Scientist: The target is pyruvate kinase from Bacillota, possibly just one domain of it: MKGIIDRFEGDIAVIELENNEFIDVNISDLPKNISTGDVIELLDGKINLCIDETKHKKQAIEDLMDELFE

The starting binder is a nanobody: QVQLQESGGGLVQPGGSLRLSCAASGFITAASILSWVRQAPGEGREWVSSIDRNGDSTYYADSVKGRFTIARDNVKNTLYLLMDSLKSDDTAVYYCARVNLLTLEIESWGQGTQVTVSS

A model of the two together, with the target as the first chain:
């Protein structure tokens, strides 16, 4: 399941999930140097940063918008 | 639930300027891409510009680059489109829309505001 880092509240990262639910995760459980807007993957209770998907989505947004709004 | 309301359209001469506003109600998240889309009479919808929630990244269609500026006021929860050097080809109904980056779907959009560029 994928999510995106929504915001930080102290030592907690608030993550929005694909099902529109929000979860709170300790920053200590996250990869180093995370930022709001980073895409993460939640797999078997482990959280991984999706660097390629984060970069790909941002760089391809113009193409995506052209596809969505024909 | 996010509700979107466009305003600021009108009649303007070629070369003129106009600022559109989109008031959003509800919570805008990091998954949201806020967008302007336009539709001319008898044509399909055309993407114009997008901005992420924090305003860190802006995106423009080639047809408007250098003439339009997208901006967001997070305090007012309002999206803006500053249009300069308007041309007759810019005549359309302009909509704001919220797209979800995780699902890649259009979650909501407004009822539109008419922009007419005519002598």
């Amino acid at each position: 399941m994928k999510g995106i880092i929504d915001r930080f509240e102290g030592d907690i990262a608030v993550i929005e999930l694909e099902n529109n639910e929000f979860i709170d995760v300790n920053i200590s459980d996250l990869p180093k140097n995370i930022s709001t807007g980073d895409v993460i993957e939640l797999l078997d209770g482990k959280i991984n940063l999706c660097i390629d998907e984060t970069k790909h989505k941002k760089q391809a947004i113009e193409d995506l918008m052209d596809e969505l709004f024909e | 639930q996010v509700q979107l309301q466009e305003s600021g359209g009108g009649l303007v001469q070629p070369g003129g300027s106009l600022r559109l506003s989109c008031a959003a109600s509800g919570f805008i998240t990091a998954a949201s891409i806020l967008s302007w889309v336009r539709q001319a009479p008898g044509e399909g919808r055309e993407w114009v510009s997008s901005i992420d929630r924090n305003g860190d990244s802006t995106y423009y269609a080639d047809s408007v680059k250098g003439r339009f500026t997208i901006a967001r006021d997070n305090v007012k929860n309002t999206l803006y489109l500053l249009m300069d050097s308007l041309k007759s080809d810019d005549t359309a109904v302009y909509y704001c829309a919220r797209v979800n980056l995780l699902t890649l779907e259009i979650e909501s959009w407004g009822q539109g505001t008419q922009v007419t560029v005519s002598s």

How does it sit, numbering each chain sequentially rather than by an antibody scheme?

Colleague: The structures and binding changes are all computed predictions, with nothing measured in a lab. The binder covers two patches. Around the target's strands, binder Thr29 hydrogen-bonds to Glu16, Arg53 forms a salt bridge with Asp6, and Leu102 lies against Gly3, Ile4, Glu16 and Glu18. On the helical patch, target Ile61, Met65 and Phe69 meet hydrophobic side chains from the binder's CDR loops and framework.

Scientist: Does a mutant with binder Ile33 to Leu, Thr103 to Arg and Leu104 to Arg bind more tightly or more loosely?

Colleague: More tightly, by prediction, so it becomes the parent, the design we build on. In CDR3, Thr103 and Leu104 hardly reach the target. Arg103 rests against target Glu18 and hydrogen-bonds to Asn20, while Arg104 lies along target Leu64 and pairs with Glu67. Long, positive side chains plausibly suit these acidic surroundings, though the substitutions aren't separated. Leu33 keeps target Met65 but loses Ile61.

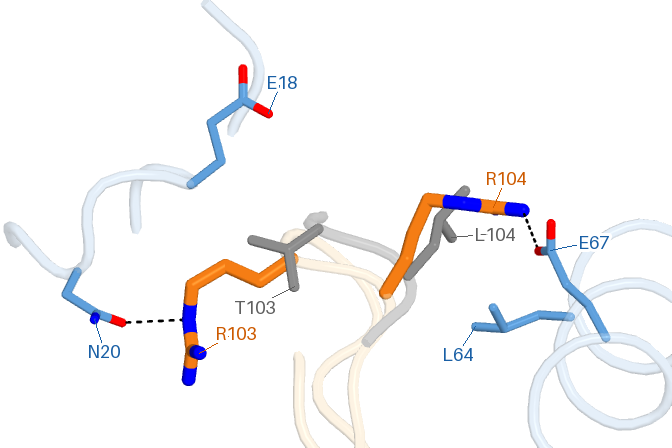
Leu104 to Arg and Thr103 to Arg, with old side chains gray, new ones orange, and target Glu18, Asn20, Leu64 and Glu67 blue. These views use one predicted model apiece and draw its polar contacts as dashes; the description keeps to bonds found in a majority of the models.

Scientist: Is complex formation favoured or disfavoured by Leu33 to Glu, Ser50 to Asn and Leu102 to Trp?

Colleague: Strongly disfavoured in the prediction, and the parent stays. The mutant can't be placed reliably, so its contacts are unknown. Glutamate would put a charge beside target Met65, and tryptophan may be too bulky for Leu102's place on the strands.

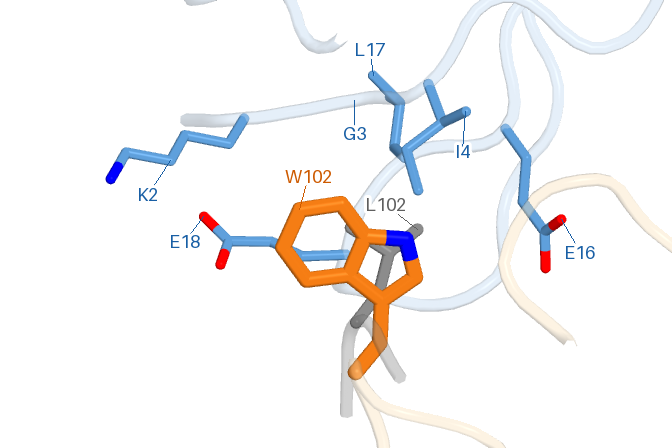
Leu102 to Trp, with target Lys2 through Ile4 and Glu16 through Glu18.

Scientist: Is Ser50 to Arg with Tyr59 to Phe and Leu102 to Asp better, worse or the same?

Colleague: Predicted to be far worse, with no dependable arrangement of the complex. Aspartate would replace a well-packed leucine with a negative charge near target Glu16 and Glu18. Repulsion is plausible, but either CDR2 substitution could contribute.

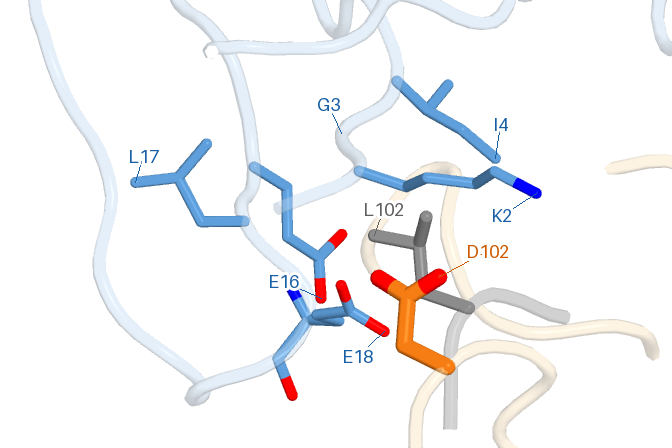
Leu102 to Asp laid onto the parent's pose, near target Ile4, Glu16 and Glu18.

Scientist: Are Phe27 to Leu and Ile106 to Val expected to increase affinity?

Colleague: Yes, an increase is expected, and both carry forward. In CDR1, Leu27 only grazes target Phe22, where the phenylalanine made firm contact. In CDR3, Val106 meets target Phe69 just as isoleucine did. Binder Val99 and Leu101 also lose some packing, so the contacts don't explain the gain.

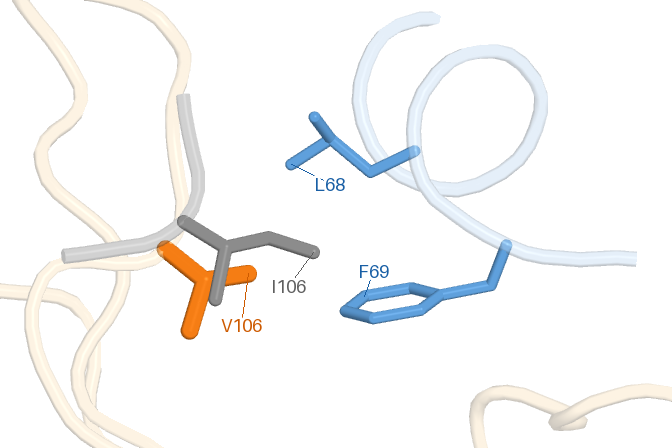
Ile106 to Val, with target Leu68 and Phe69.

Scientist: Do Tyr59 to Arg, Arg104 to His and Val106 to Leu represent an improvement?

Colleague: No, a predicted regression. Arg59 keeps tyrosine's contacts with target Lys58 and Ile61, and Leu106 adds target Leu68. His104, however, loses the salt bridge to target Glu67. That loss may be responsible, as may the new positive charge beside target Lys58.

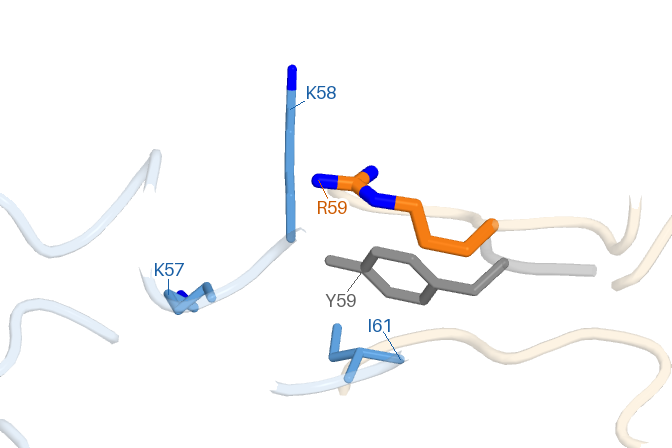
Tyr59 to Arg, with target Lys57, Lys58 and Ile61.

Scientist: With Arg104 to Phe alone, should we expect the binder to improve?

Colleague: No, expect a decline. Phenylalanine still covers target Leu64 but can't pair with Glu67. Other contacts shift, and a new salt bridge from binder Lys65 to target Glu62 doesn't compensate. This suggests that hydrophobic contact is only part of what arginine supplies.

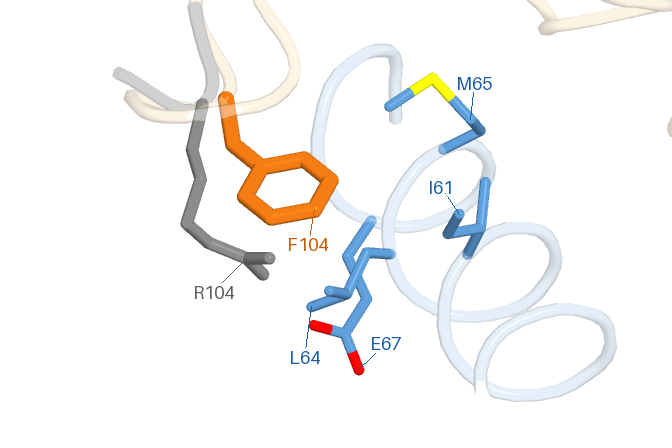
Arg104 to Phe, with target Ile61, Leu64, Met65 and Glu67.

Scientist: Do Asn54 to Thr and Glu105 to His tighten or loosen binding?

Colleague: Neither; modelled binding is about the same, and the parent stays. Both positions are peripheral. Asn54 in CDR2 brushes target Thr36, while threonine makes no lasting contact, and position 105 skims target Leu68 with either side chain.

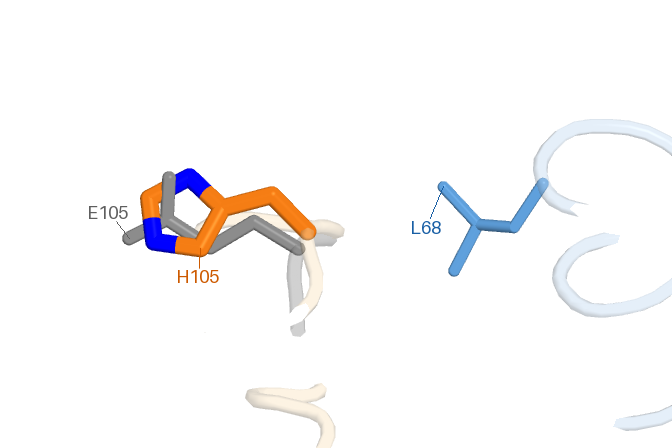
Glu105 to His, with target Leu68.

Scientist: Does Arg104 to Pro favour or disfavour the complex?

Colleague: It's predicted to disfavour it. Like histidine and phenylalanine, proline keeps target Leu64 and gives up Glu67, which strengthens the inference that the salt bridge matters. Proline may also constrain the loop, and neighbouring Arg103 loses its packing against target Asn20.

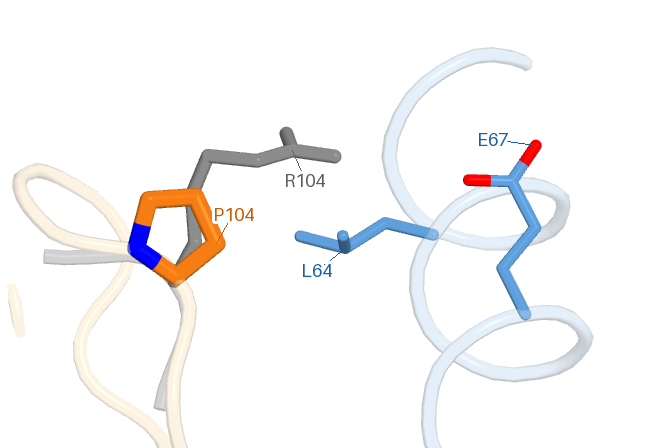
Arg104 to Pro, with target Leu64 and Glu67.

Scientist: How does Val99 to Trp with Leu101 to Tyr and Glu105 to Tyr compare with the parent?

Colleague: Worse, as computed. Trp99 trades valine's contact with target Met65 for Ile61, Leu64 and Leu68. Tyr101 gains target Ile4 and Lys57, while Tyr105 stays marginal. Binder Leu33 also loses Met65, so the larger CDR3 rings may gain contacts by disturbing the existing fit.

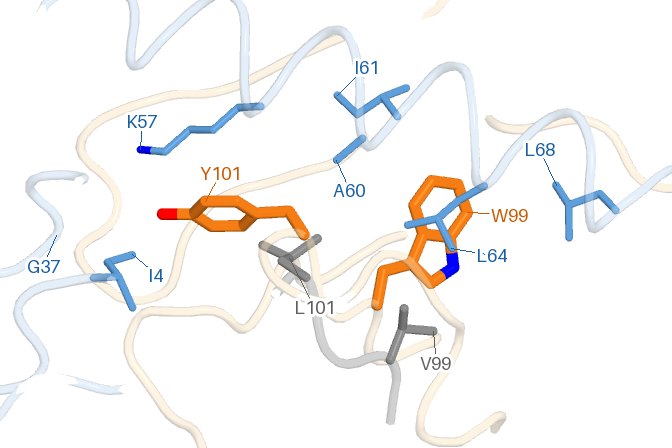
Val99 to Trp and Leu101 to Tyr, with target Ile4, Lys57, Ile61, Leu64 and Leu68.

Scientist: Should affinity rise with Leu33 to Val and Val99 to Trp?

Colleague: No; a decrease is expected. The shorter Val33 keeps target Ile61 but loses Met65. Trp99 retains target Met65 and adds Leu64, yet binder Val106 comes off target Phe69. Both Trp99 mutants decline, which hints at crowding, although neither isolates it.

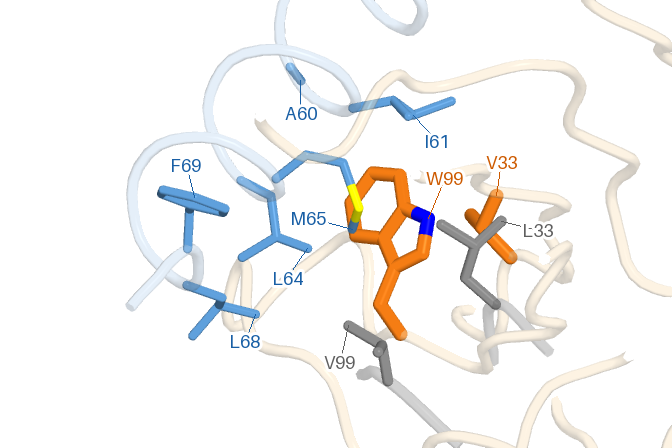
Val99 to Trp and Leu33 to Val, with target Ile61, Leu64, Met65 and Phe69.

Scientist: Is the mutant with Thr29 to Ile, Leu33 to Phe and Tyr59 to Phe an improvement?

Colleague: No, a large predicted regression, without a trustworthy placement. Isoleucine lacks the hydroxyl that lets Thr29 hydrogen-bond to target Glu16, which is one possible cause. The other two positions both adjoin target Ile61 in the parent, so altered packing there is another.

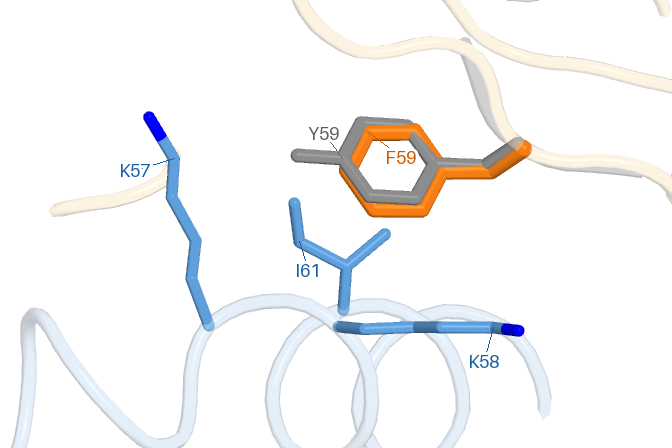
Tyr59 to Phe laid onto the parent's pose, with target Lys57, Lys58 and Ile61.

Scientist: If we introduce Ala31 to Tyr, Tyr59 to Asp and Asn100 to His, what should we expect?

Colleague: Expect a steep decline, with the binding geometry uncertain. Ala31 and Asn100 sit just within reach of target Glu16, where rings may not fit. Aspartate also removes the aromatic surface that Tyr59 offers target Lys58 and Ile61.

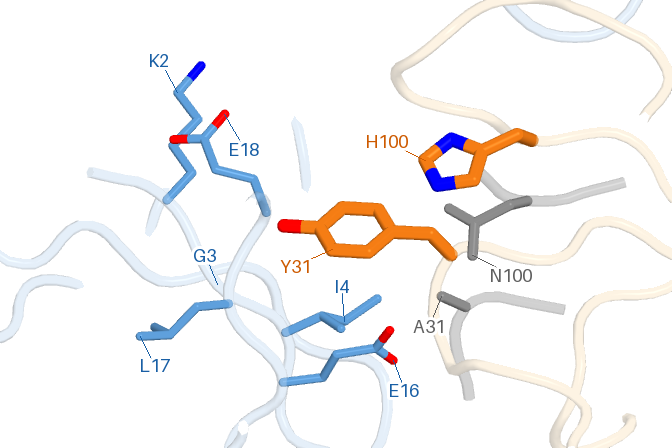
Ala31 to Tyr and Asn100 to His, with target Ile4, Glu16 and their neighbours.

Scientist: Is binding tighter or looser with Thr29 to Tyr, Asn100 to Tyr and Leu102 to Ser?

Colleague: Much looser, by prediction, and no reliable complex emerges. All three positions border target Glu16 in the parent. The mutant presumably sacrifices Thr29's hydrogen bond, and small, polar serine is unlikely to cover the strands as leucine does.

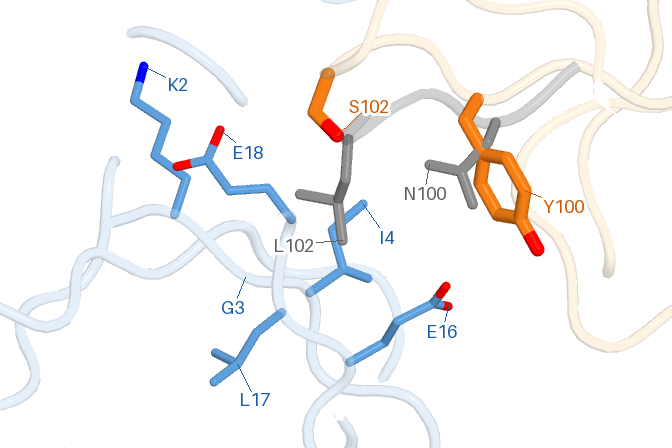
Leu102 to Ser and Asn100 to Tyr laid onto the parent's pose, near target Ile4, Glu16 and Glu18.

Scientist: Is the complex favoured or disfavoured by Leu33 to Tyr, Ser50 to Trp and Leu101 to Phe?

Colleague: Favoured in the prediction, and this is the new parent. Ser50 scarcely reaches target Met65, whereas Trp50 spreads over Ile61, Glu62 and Met65. Phe101 turns a marginal position into contacts with target Ile4, Lys57, Ala60 and Ile61, spanning both patches. Tyr33 keeps target Ile61 but loses Met65. The rings probably fill underused space, though the credit belongs to the set.

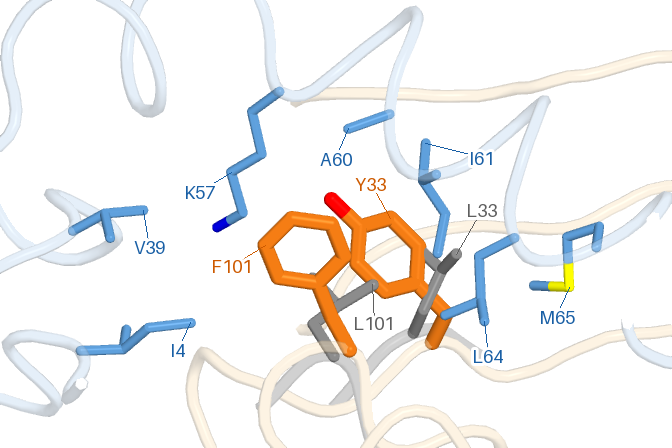
Leu101 to Phe and Leu33 to Tyr, with target Ile4, Lys57, Ala60, Ile61 and Met65.

Scientist: Is Ser32 to Asp better, worse or the same?

Colleague: Better, as modelled, and it carries forward. Neither side chain at this CDR1 position makes a persistent contact with the target, so the contacts offer no explanation. An effect on loop shape or overall charge is only a guess.

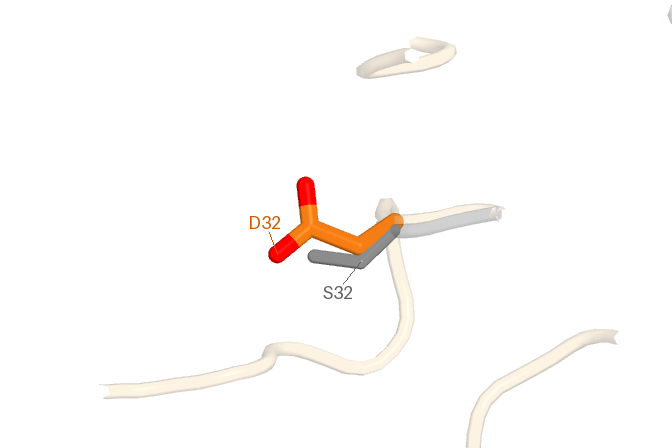
Ser32 to Asp, with no target residue close enough to draw.

Scientist: Are Tyr33 to Phe and Arg53 to Asn expected to raise affinity?

Colleague: No; a large decrease is expected. Phe33 keeps target Ile61 and adds Lys57. Arg53 in CDR2 holds target Asp6 through both a salt bridge and a hydrogen bond to its backbone, and the shorter, neutral asparagine makes neither. That loss seems the likelier cause, though it isn't isolated.

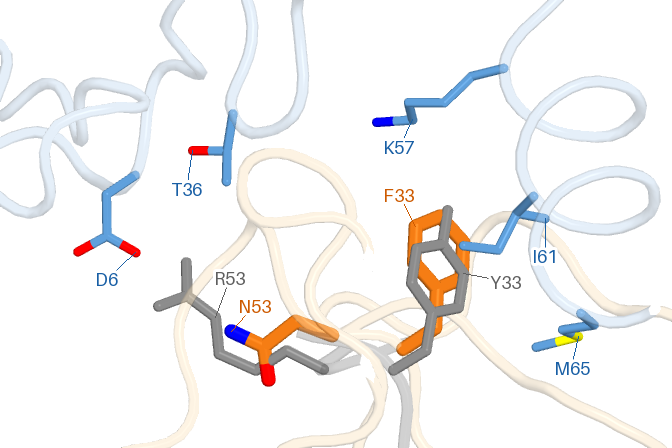
Tyr33 to Phe and Arg53 to Asn, with target Asp6, Lys57 and Ile61.

Scientist: Does Phe101 to Met improve binding?

Colleague: No; predicted binding is neither better nor worse, so phenylalanine stays. Methionine retains target Lys57 and Ala60 while losing Ile4 and Ile61. A flexible hydrophobic side chain apparently suffices here, without the ring's full reach.

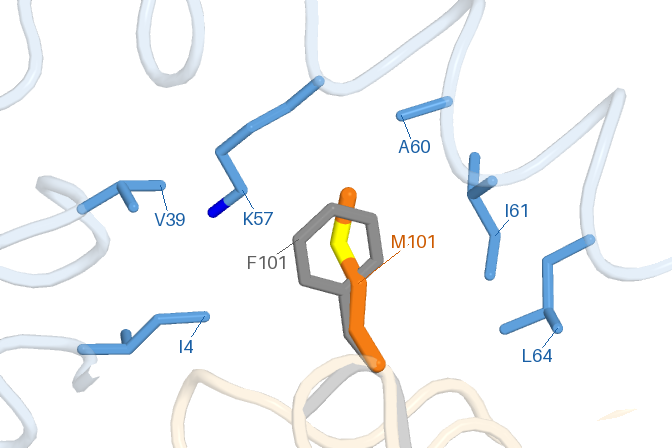
Phe101 to Met, with target Ile4, Lys57, Ala60 and Ile61.

Scientist: With Asn100 to Tyr and Leu102 to His, should we expect improvement?

Colleague: No, expect a sharp decline, and the mutant's position on the target is unresolved. In this parent, Asn100 hydrogen-bonds to target Glu16 and Leu102 nestles against the strands. Tyrosine may break that bond, and the more polar histidine may fit poorly in leucine's place.

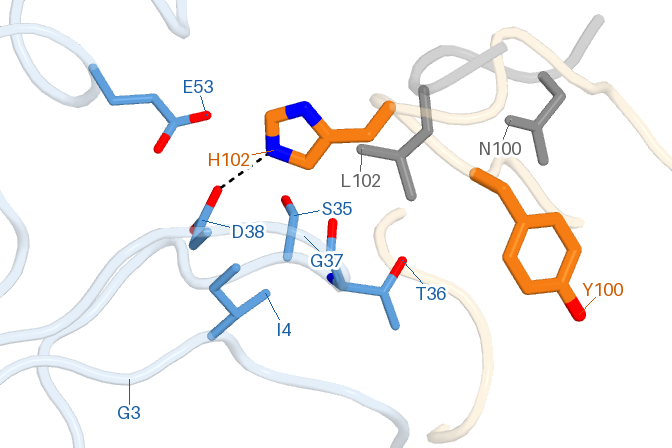
Leu102 to His and Asn100 to Tyr, with target Gly3, Ile4, Ser35 through Asp38, and Glu53.

Scientist: Which design is best overall?

Colleague: The parent that gained Ser32 to Asp. Relative to the start, it also carries Phe27 to Leu, Ile33 to Tyr, Ser50 to Trp, Leu101 to Phe, Thr103 to Arg, Leu104 to Arg and Ile106 to Val. It is predicted to bind far better than the starting design, with a confidently modelled interface.

Its sequence is: QVQLQESGGGLVQPGGSLRLSCAASGLITAADYLSWVRQAPGEGREWVSWIDRNGDSTYYADSVKGRFTIARDNVKNTLYLLMDSLKSDDTAVYYCARVNFLRREVESWGQGTQVTVSS

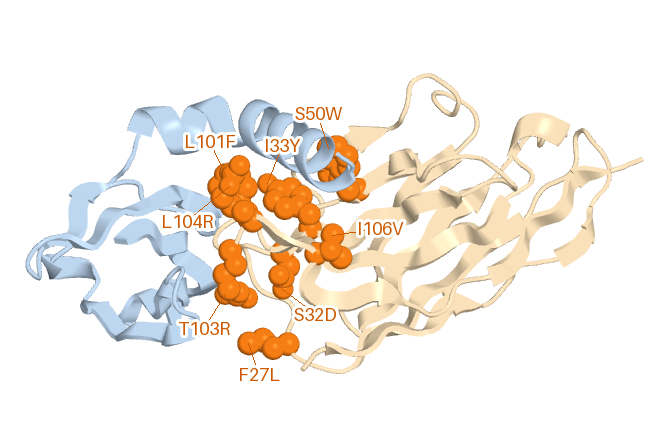
The final complex, with the target pale blue, the binder pale orange and side chains that differ from the start as orange spheres.

Scientist: What does this target want from a binder?

Colleague: The predictions favour arginines that reach its acidic residues: binder Arg53 to Asp6, Arg103 to Glu16 and Arg104 to Glu67. The evidence is cleanest at 104, where single substitutions keep the packing, lose the salt bridge and fare worse. On the strands, they favour binder Leu102 for close packing, with small, polar Thr29 and Asn100 hydrogen-bonding to target Glu16.

On the helical patch, they favour hydrophobic coverage. Binder Tyr33, Trp50 and Phe101 gather around target Ile61 and Met65, with methionine also tolerated at 101 and a compact valine retained at 99. Framework Val37, Trp47 and Trp109 enclose target Phe69.

The predictions argue against removing the charge at binder 53 or 104, putting tryptophan at 99, or replacing Thr29, Asn100 or Leu102. Apart from 104, those warnings come from combined substitutions, so the blame is less certain. Added bulk seems to pay where it fills a gap and leaves the polar anchors intact.